# Mutating a minibinder against a Streptomyces UTRA domain

A single tryptophan sits among the β-strands of this binding site, with arginines for company. The target is a UTRA domain-containing protein from Streptomyces, and the binder has 65 residues. Every structure and outcome here is computed, with no measured affinity behind it.

Target sequence: AGRVPHQEIRVQMVRLAAEEAEHLGVPANDPATQRHCLRSVDGTPLSTQSTLYPEWLVDAHPRLRDPDDIPEGTTRYLADRGVHQIGTRDRLRARMPTPEETQLLQLGAGGVAVLHWVRIGYSDTRPVRCTDTVLRGDLNELNFDLGDLSALGDKEHLS

Starting binder: MSVEVVVELKDGELRVFYLDPDGKEKEIDSENAKKIYKMMSDQLDSAEEIIARSGEDARISLKIL

Modelled complex:
């Protein structure tokens, strides 16, 4: 109530750097489609999220080139069309922001760390996307409960 | 104040839901709430599909402070 969300989506073709190409299982310098999103609430930036899709996937699913938001999300969109992600590999690391991140996320003179989250999504045969998320460390909290905790009684959550 | 989106598989049931600052499950009853829910769900990036396929109880959430 009273919190106003906004997102800004940009889509562009890029040439993959060596590490990006390795994540996607394609040759270095291959083309890919980048969907970049800057998310904010009440005019305050919270995060950026940039997903790279290899050209073979985007050629088959050209909607990924369209900067309009995909209401069901890209993962569901692709699953409905036979591209099912069976798992991910994730790296989450705290670090100080780059100059570009400082500007995009309005972090000012510094002192605010970011959470840098890289996720590679896999179909049953190959990687299908690599998502690079940068979260303002002072405004975002991730929580994980893993396994069957029901024996501990009523729900107890960190939040 | 804070807002939280949760992806939870519990007892075979997959749920994606929104929590208000008191930690209570919130009806998505305004356009603004729908947009916040969608934005935060997208930020979790595939969690619901991945968790659903695992079949194991799990919960992942993102909270905006």
């Amino acid at each position: 109530a009273g919190r106003v969300p906004h997102q800004e989506i940009r889509v562009q073709m890029v040439r993959l750097a060596a590490e990006e190409a390795e994540h996607l299982g394609v040759p270095a310098n291959d083309p890919a489609t980048q969907r970049h999103c800057l998310r904010s609430v009440d005019g305050t930036p919270l995060s950026t999220q940039s997903t790279l899709y290899p050209e073979w996937l985007v050629d088959a699913h050209p909607r990924l080139r369209d900067p309009d938001d995909i209401p069901e999300g890209t993962t569901r969109y692709l699953a409905d069309r036979g591209v099912h992600q069976i798992g991910t590999r994730d790296r989450l690391r705290a670090r100080m922001p780059t100059p570009e991140e400082t500007q995009l996320l309005q972090l000012g003179a510094g002192g605010v760390a970011v959470l840098h989250w890289v996720r590679i999504g896999y179909s049953d045969t190959r990687p299908v996307r690599c998502t690079d998320t940068v979260l303002r460390g002072d405004l975002n909290e991730l929580n994980f409960d893993l396994g069957d905790l029901s024996a501990l009684g009523d729900k107890e959550h960190l939040s | 104040m804070s807002v939280e989106v949760v992806v939870e598989l519990k007892d075979g049931e997959l749920r994606v839901f929104y929590l208000d600052p008191d930690g209570k499950e919130k009806e998505i009853d305004s356009e603004n709430a729908k947009k916040i829910y969608k934005m935060m769900s997208d930020q979790l990036d595939s969690a619901e599909e991945i968790i659903a396929r695992s079949g194991e109880d799990a919960r992942i959430s993102l909270k905006i402070l």

Each design mutates the parent, the best binder so far, and is compared with it.

## Design 1: Ser61→Gln + Lys63→Asn

Q: In the binder's third strand, Ser61 and Lys63 pair backbones with target Asn143 and Glu141. What would you expect these mutations to do to binding?

A: Probably weaken it greatly. No reliable binding arrangement emerges. The strand pairing may depend on these side chains, though their effects cannot be separated.

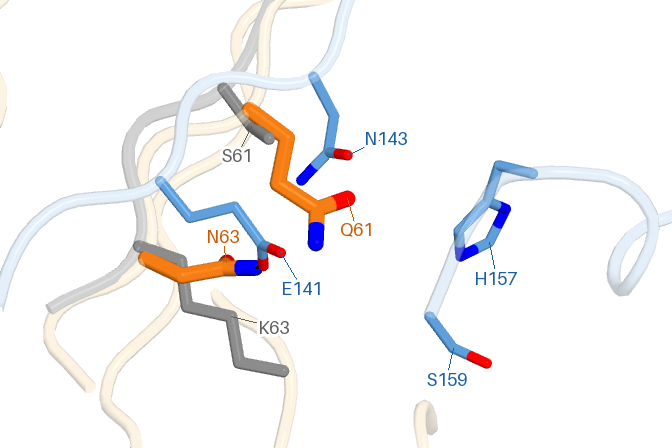
Ser61→Gln + Lys63→Asn near target Glu141 and Asn143, with old side chains gray, new ones orange and target residues blue. Here and below, any dashes link polar atoms that lie close in one sampled model; the text counts only contacts that most of the models share.

## Design 2: Ser2→His + Asp45→Phe

Q: Both are loop residues. Ser2 grazes target Arg3, while Asp45 forms a salt bridge with target Arg129 and hydrogen-bonds to Arg119 and Thr131. Do these mutations sacrifice binding strength?

A: Yes, predicted strength falls. Neither newcomer keeps a stable contact, and phenylalanine probably suits this charged patch poorly.

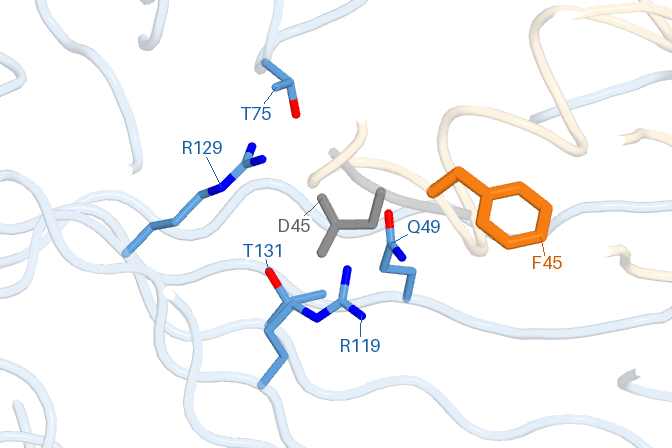
Asp45→Phe near target Arg119, Arg129 and Thr131.

## Design 3: Glu4→Pro

Q: Glu4, in the first strand, only brushes target Asn143. Say whether proline raises predicted binding.

A: It doesn't; it lowers it sharply, leaving the docking uncertain. Proline lacks a backbone NH and may disrupt the binder's own sheet.

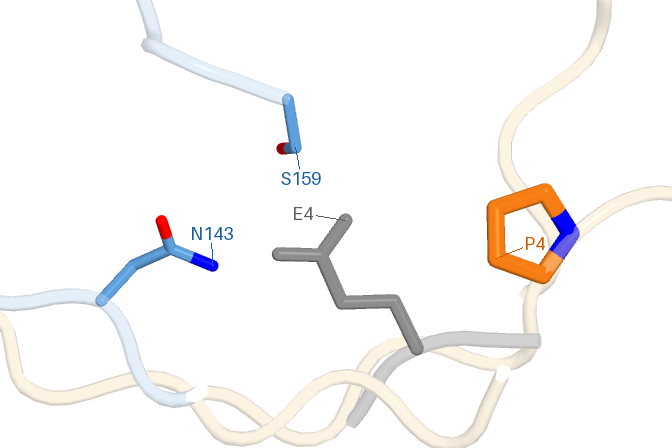
Glu4→Pro, laid onto the parent's pose, near target Asn143.

## Design 4: Glu4→Asp + Asp45→Asn

Q: Glu4 lies at the fringe, and Asp45 pairs with target Arg129. Is modelled binding tighter, looser or the same?

A: Much looser, with no dependable pose. Asparagine gives up the charge, and aspartate favors strands less than glutamate does, so either could be responsible.

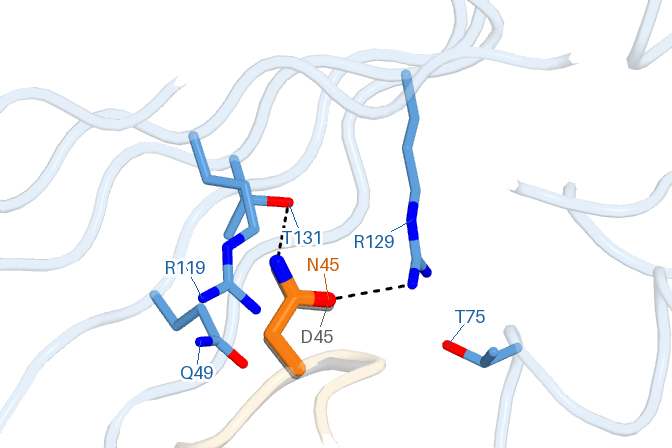
Asp45→Asn near target Arg119, Arg129 and Thr131.

## Design 5: Glu4→Gln + Asp45→Glu + Arg59→Lys

Q: Glu4 and Asp45 change again, along with third-strand Arg59, which pairs backbones with target Asp145. What effect on binding would you expect?

A: Probably a weakening. Gln4 stays peripheral, and Lys59 adds a salt bridge to target Asp145. Glu45 keeps the Arg129 bridge but loses the backbone hydrogen bond to Arg119, hinting that length matters as well as charge.

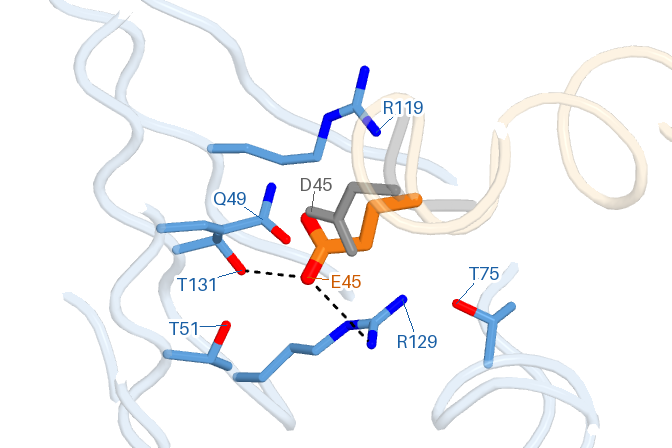
Asp45→Glu near target Arg119, Arg129 and Thr131.

## Design 6: Gln43→Thr

Q: Gln43, in the first helix, hydrogen-bonds to target Ser47 and Gln49 and touches Leu135. Does threonine sacrifice binding strength?

A: No, predicted strength improves, and this becomes the parent. Thr43 keeps its backbone bond to target Gln49 and trades Ser47 for Arg39. The shorter side chain may let the helices settle closer: binder Leu44, Ile50 and Arg53 now reach target Trp117, Arg119 and Gln85, respectively.

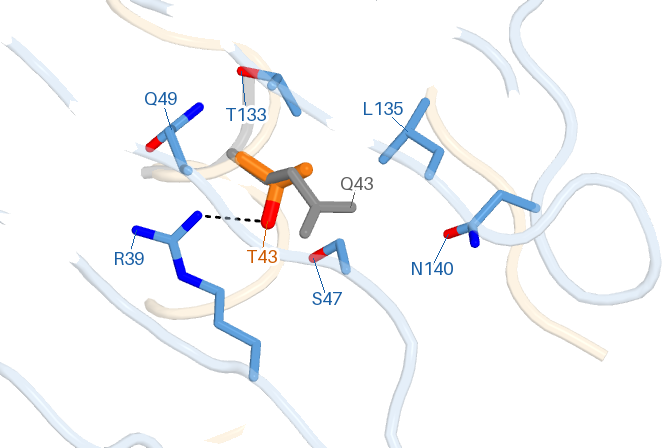
Gln43→Thr near target Arg39, Ser47 and Gln49.

## Design 7: Met39→Leu

Q: Met39, in the first helix, rests against target Pro5 and Arg39. Say whether leucine raises binding.

A: It doesn't; predicted binding is about flat, and the parent stays. Leucine makes the same contacts, so similar hydrophobic bulk apparently suffices.

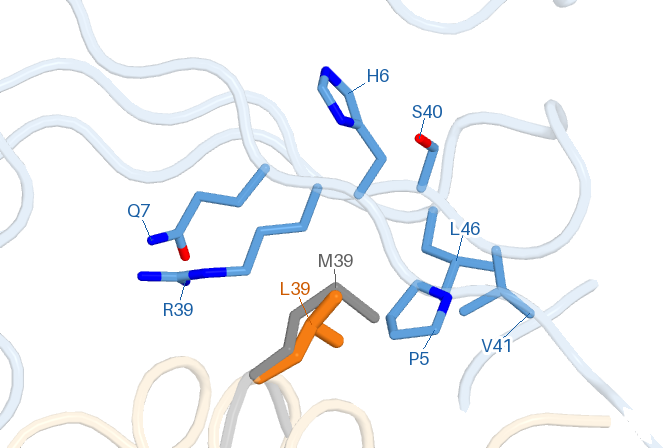
Met39→Leu near target Pro5 and Arg39.

## Design 8: Thr43→Gln + Ile60→Val

Q: Thr43 bonds to target Arg39 and Gln49, and third-strand Ile60 leans on target Phe144. What is your verdict: tighter, looser or the same?

A: Looser, by prediction. Val60 still meets Phe144, but Gln43 returns to target Ser47, and the neighboring contacts gained in design 6 vanish. That points toward position 43.

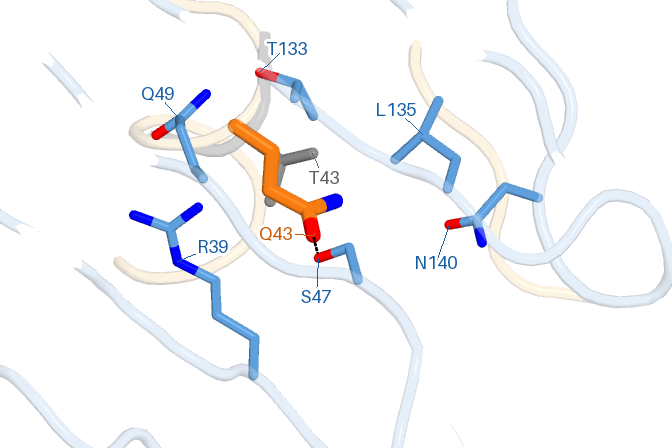
Thr43→Gln near target Arg39, Ser47 and Gln49.

## Design 9: Met39→Ala + Leu44→Ile

Q: In the first helix, Met39 covers target Pro5 and Arg39, while Leu44 touches target Trp117 and bonds through its backbone to Arg119. What do you expect for binding?

A: Probably a large loss. Ala39 hardly reaches Arg39 and leaves Pro5, while Ile44 keeps its backbone bond but leaves Trp117. Reduced hydrophobic contact is a likely cause.

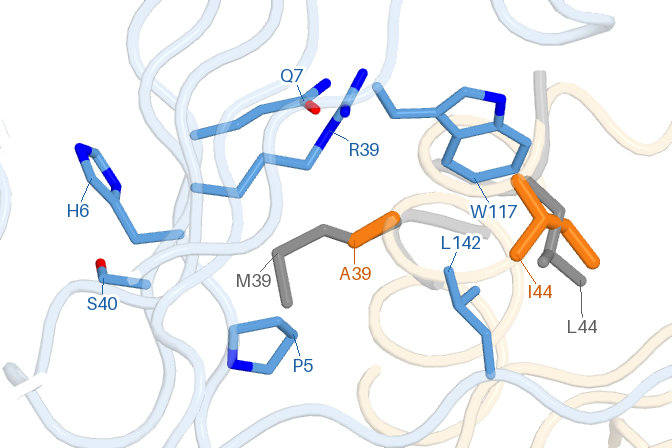
Met39→Ala + Leu44→Ile near target Pro5, Arg39 and Trp117.

## Design 10: Leu44→Ile + Arg53→Tyr

Q: Leu44 meets target Trp117, while second-helix Arg53 touches target Ile86 and bonds to the Gln85 backbone. Do these mutations cost binding strength?

A: Yes, modelled strength drops. Ile44 holds its contacts this time, and Tyr53 keeps Ile86 but loses Gln85. That lost bond may matter, as may isoleucine's poorer fit in helices.

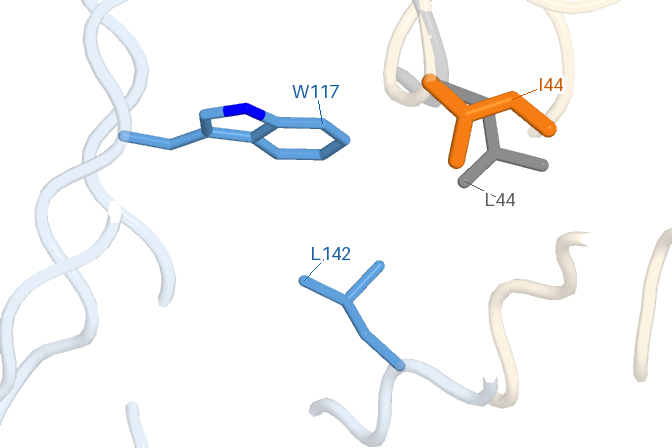
Leu44→Ile near target Trp117 and Leu142.

## Design 11: Lys38→His + Asp42→Ala + Glu48→Phe

Q: On the helices, Lys38 and Glu48 form salt bridges with target Asp69 and Arg76, while Asp42 sits near the like-charged Asp69. Say whether these mutations raise predicted binding.

A: They don't; they lower it greatly. His38 and Phe48 make no lasting contact, and Ala42 only skims the target. Losing the bridges probably outweighs any relief from repulsion.

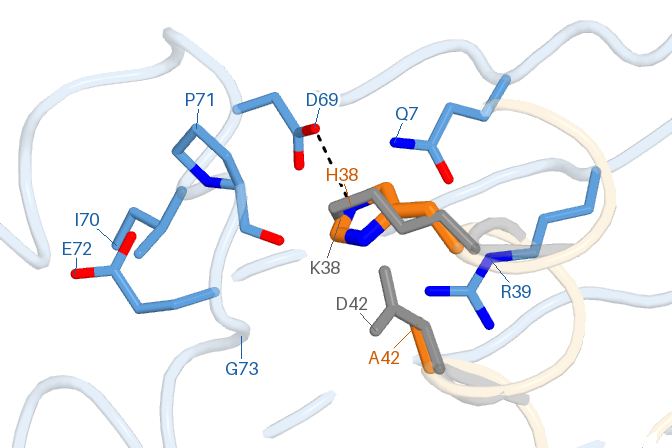
Lys38→His + Asp42→Ala near target Arg39, Asp69 and Pro71.

## Design 12: Asp57→Ser

Q: Loop residue Asp57 pairs backbones with target Gly147 and lies against the like-charged Asp148. Is predicted binding tighter, looser or the same?

A: Looser. Ser57 keeps the backbone bond and removes the repulsion, with somewhat less packing. The contacts hardly explain the loss; aspartate may help shape the binder's loop.

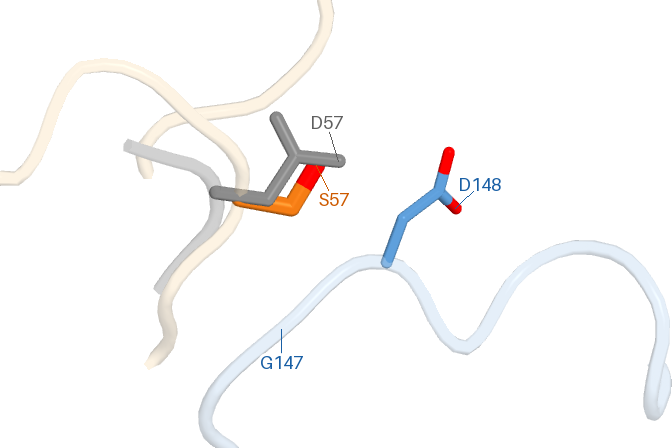
Asp57→Ser near target Gly147 and Asp148.

## Design 13: Thr43→Asp + Arg53→Asp + Ile60→Gln

Q: These residues meet target Arg39 and Gln49, Gln85 and Ile86, and Phe144, respectively. How would you expect binding to respond?

A: It probably weakens a great deal. Asp43 gains a salt bridge to target Arg39 but loses Gln49, Asp53 nearly disengages, and Gln60 sets a polar group against Phe144. Each could contribute.

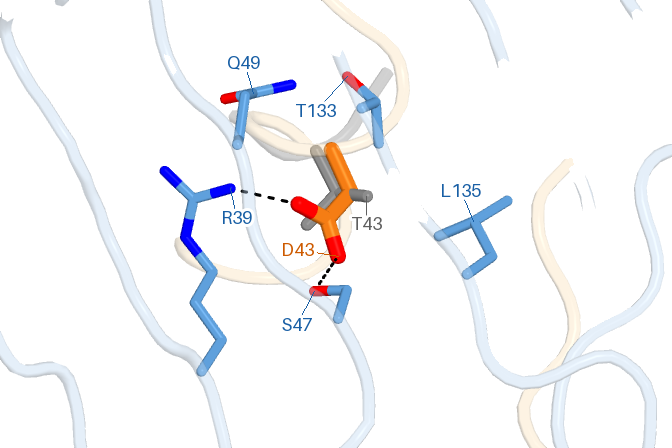
Thr43→Asp near target Arg39, Ser47 and Gln49.

## Design 14: Lys35→Arg + Ile50→Phe + Ser61→Glu

Q: First-helix Lys35 touches target Pro5, second-helix Ile50 touches target Thr88 and Arg119, and Ser61 bonds to target Asn143. Is binding strength sacrificed?

A: Yes, heavily, in the prediction. Arg35 and Glu61 keep their partners, while Phe50 leaves Arg119 and spreads onto Gln85 and Gly87. Its bulk may disturb the nearby binder loop, where Asp45 and Ser46 lose hydrogen bonds.

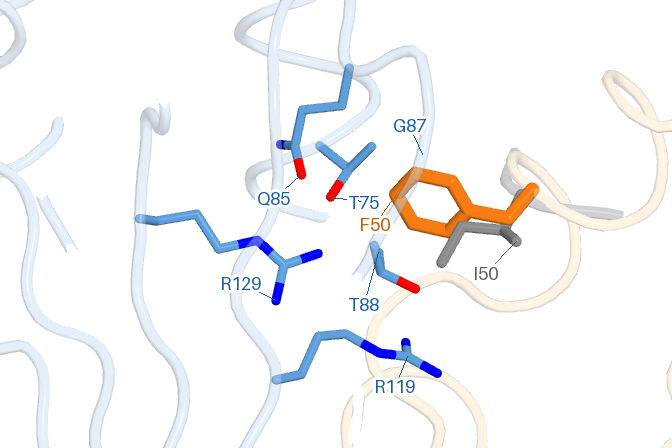
Ile50→Phe near target Gln85, Gly87, Thr88 and Arg119.

## Design 15: Met1→His + Ile60→Val

Q: The backbone of terminal Met1 bonds to target Arg3, and Ile60 lies against target Phe144. Say whether these mutations raise predicted binding.

A: They do, and both pass into the new parent. The two contacts persist, so they explain neither the gain nor which mutation supplies it. Valine's presence here strengthens the suspicion that Gln43 hurt design 8.

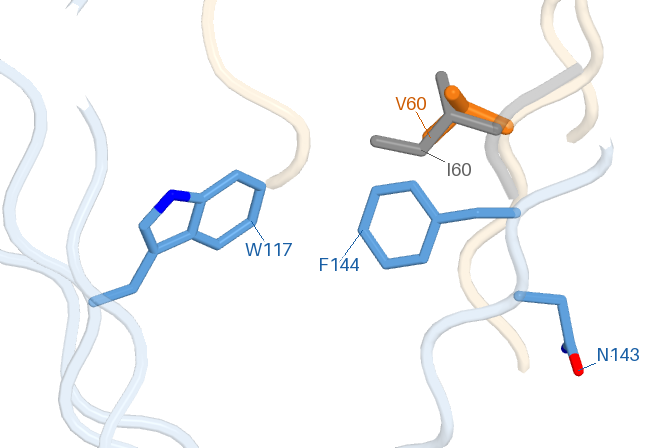
Ile60→Val near target Trp117 and Phe144.

## Design 16: Asn32→Asp + Ile36→Leu + Leu65→Tyr

Q: First-helix Asn32 and Ile36 touch target Pro5, with Ile36 also reaching Arg3. Terminal Leu65 pairs backbones with target Leu139. Give a verdict: tighter, looser or the same?

A: Tighter, as modelled, and all are kept. Asp32 and Leu36 stay on Pro5, and Tyr65 preserves the pairing. Leucine may steady the helix and tyrosine may cover Leu139 better, but neither is tested alone.

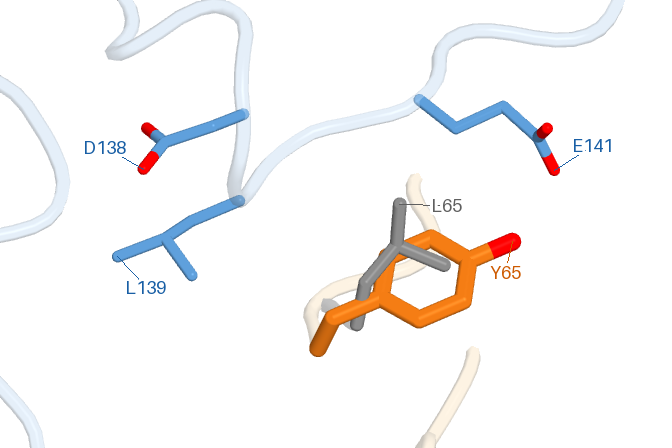
Leu65→Tyr near target Asp138, Leu139 and Glu141.

## What this target wants

Design 16 is the best overall, with a confidently modelled interface and far better predicted binding than the start. It carries Met1→His + Asn32→Asp + Ile36→Leu + Gln43→Thr + Ile60→Val + Leu65→Tyr.

Final binder: HSVEVVVELKDGELRVFYLDPDGKEKEIDSEDAKKLYKMMSDTLDSAEEIIARSGEDARVSLKIY

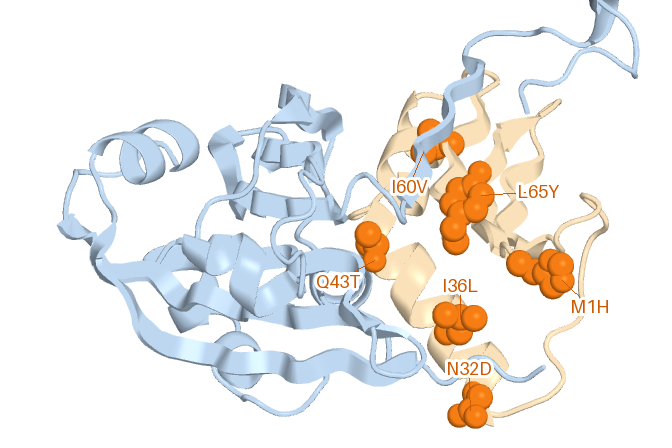
The final complex, with the target pale blue, the binder pale orange and side chains that differ from the start as orange spheres.

The predictions favor a binder whose residues 57 to 65 pair backbones with target Leu139 to Gly147. Along that stretch they favor Asp57, a hydrophobic residue at 60 against target Phe144, and keeping Ser61 and Lys63.

In the helical region, they favor methionine or leucine at binder position 39 over target Pro5, threonine at 43 beside target Arg39, and aspartate at 45 facing target Arg119 and Arg129. Binder Leu44, Glu48, Ile50 and Arg53 also seem worth keeping, although these, like Asp45, Ser61 and Lys63, change only alongside other mutations.

The predictions argue against proline in the first strand and glutamine at 43, and more tentatively against alanine at 39 or aromatic rings at 45, 48 and 50. Adding a salt bridge or removing a like charge does not guarantee better predicted binding.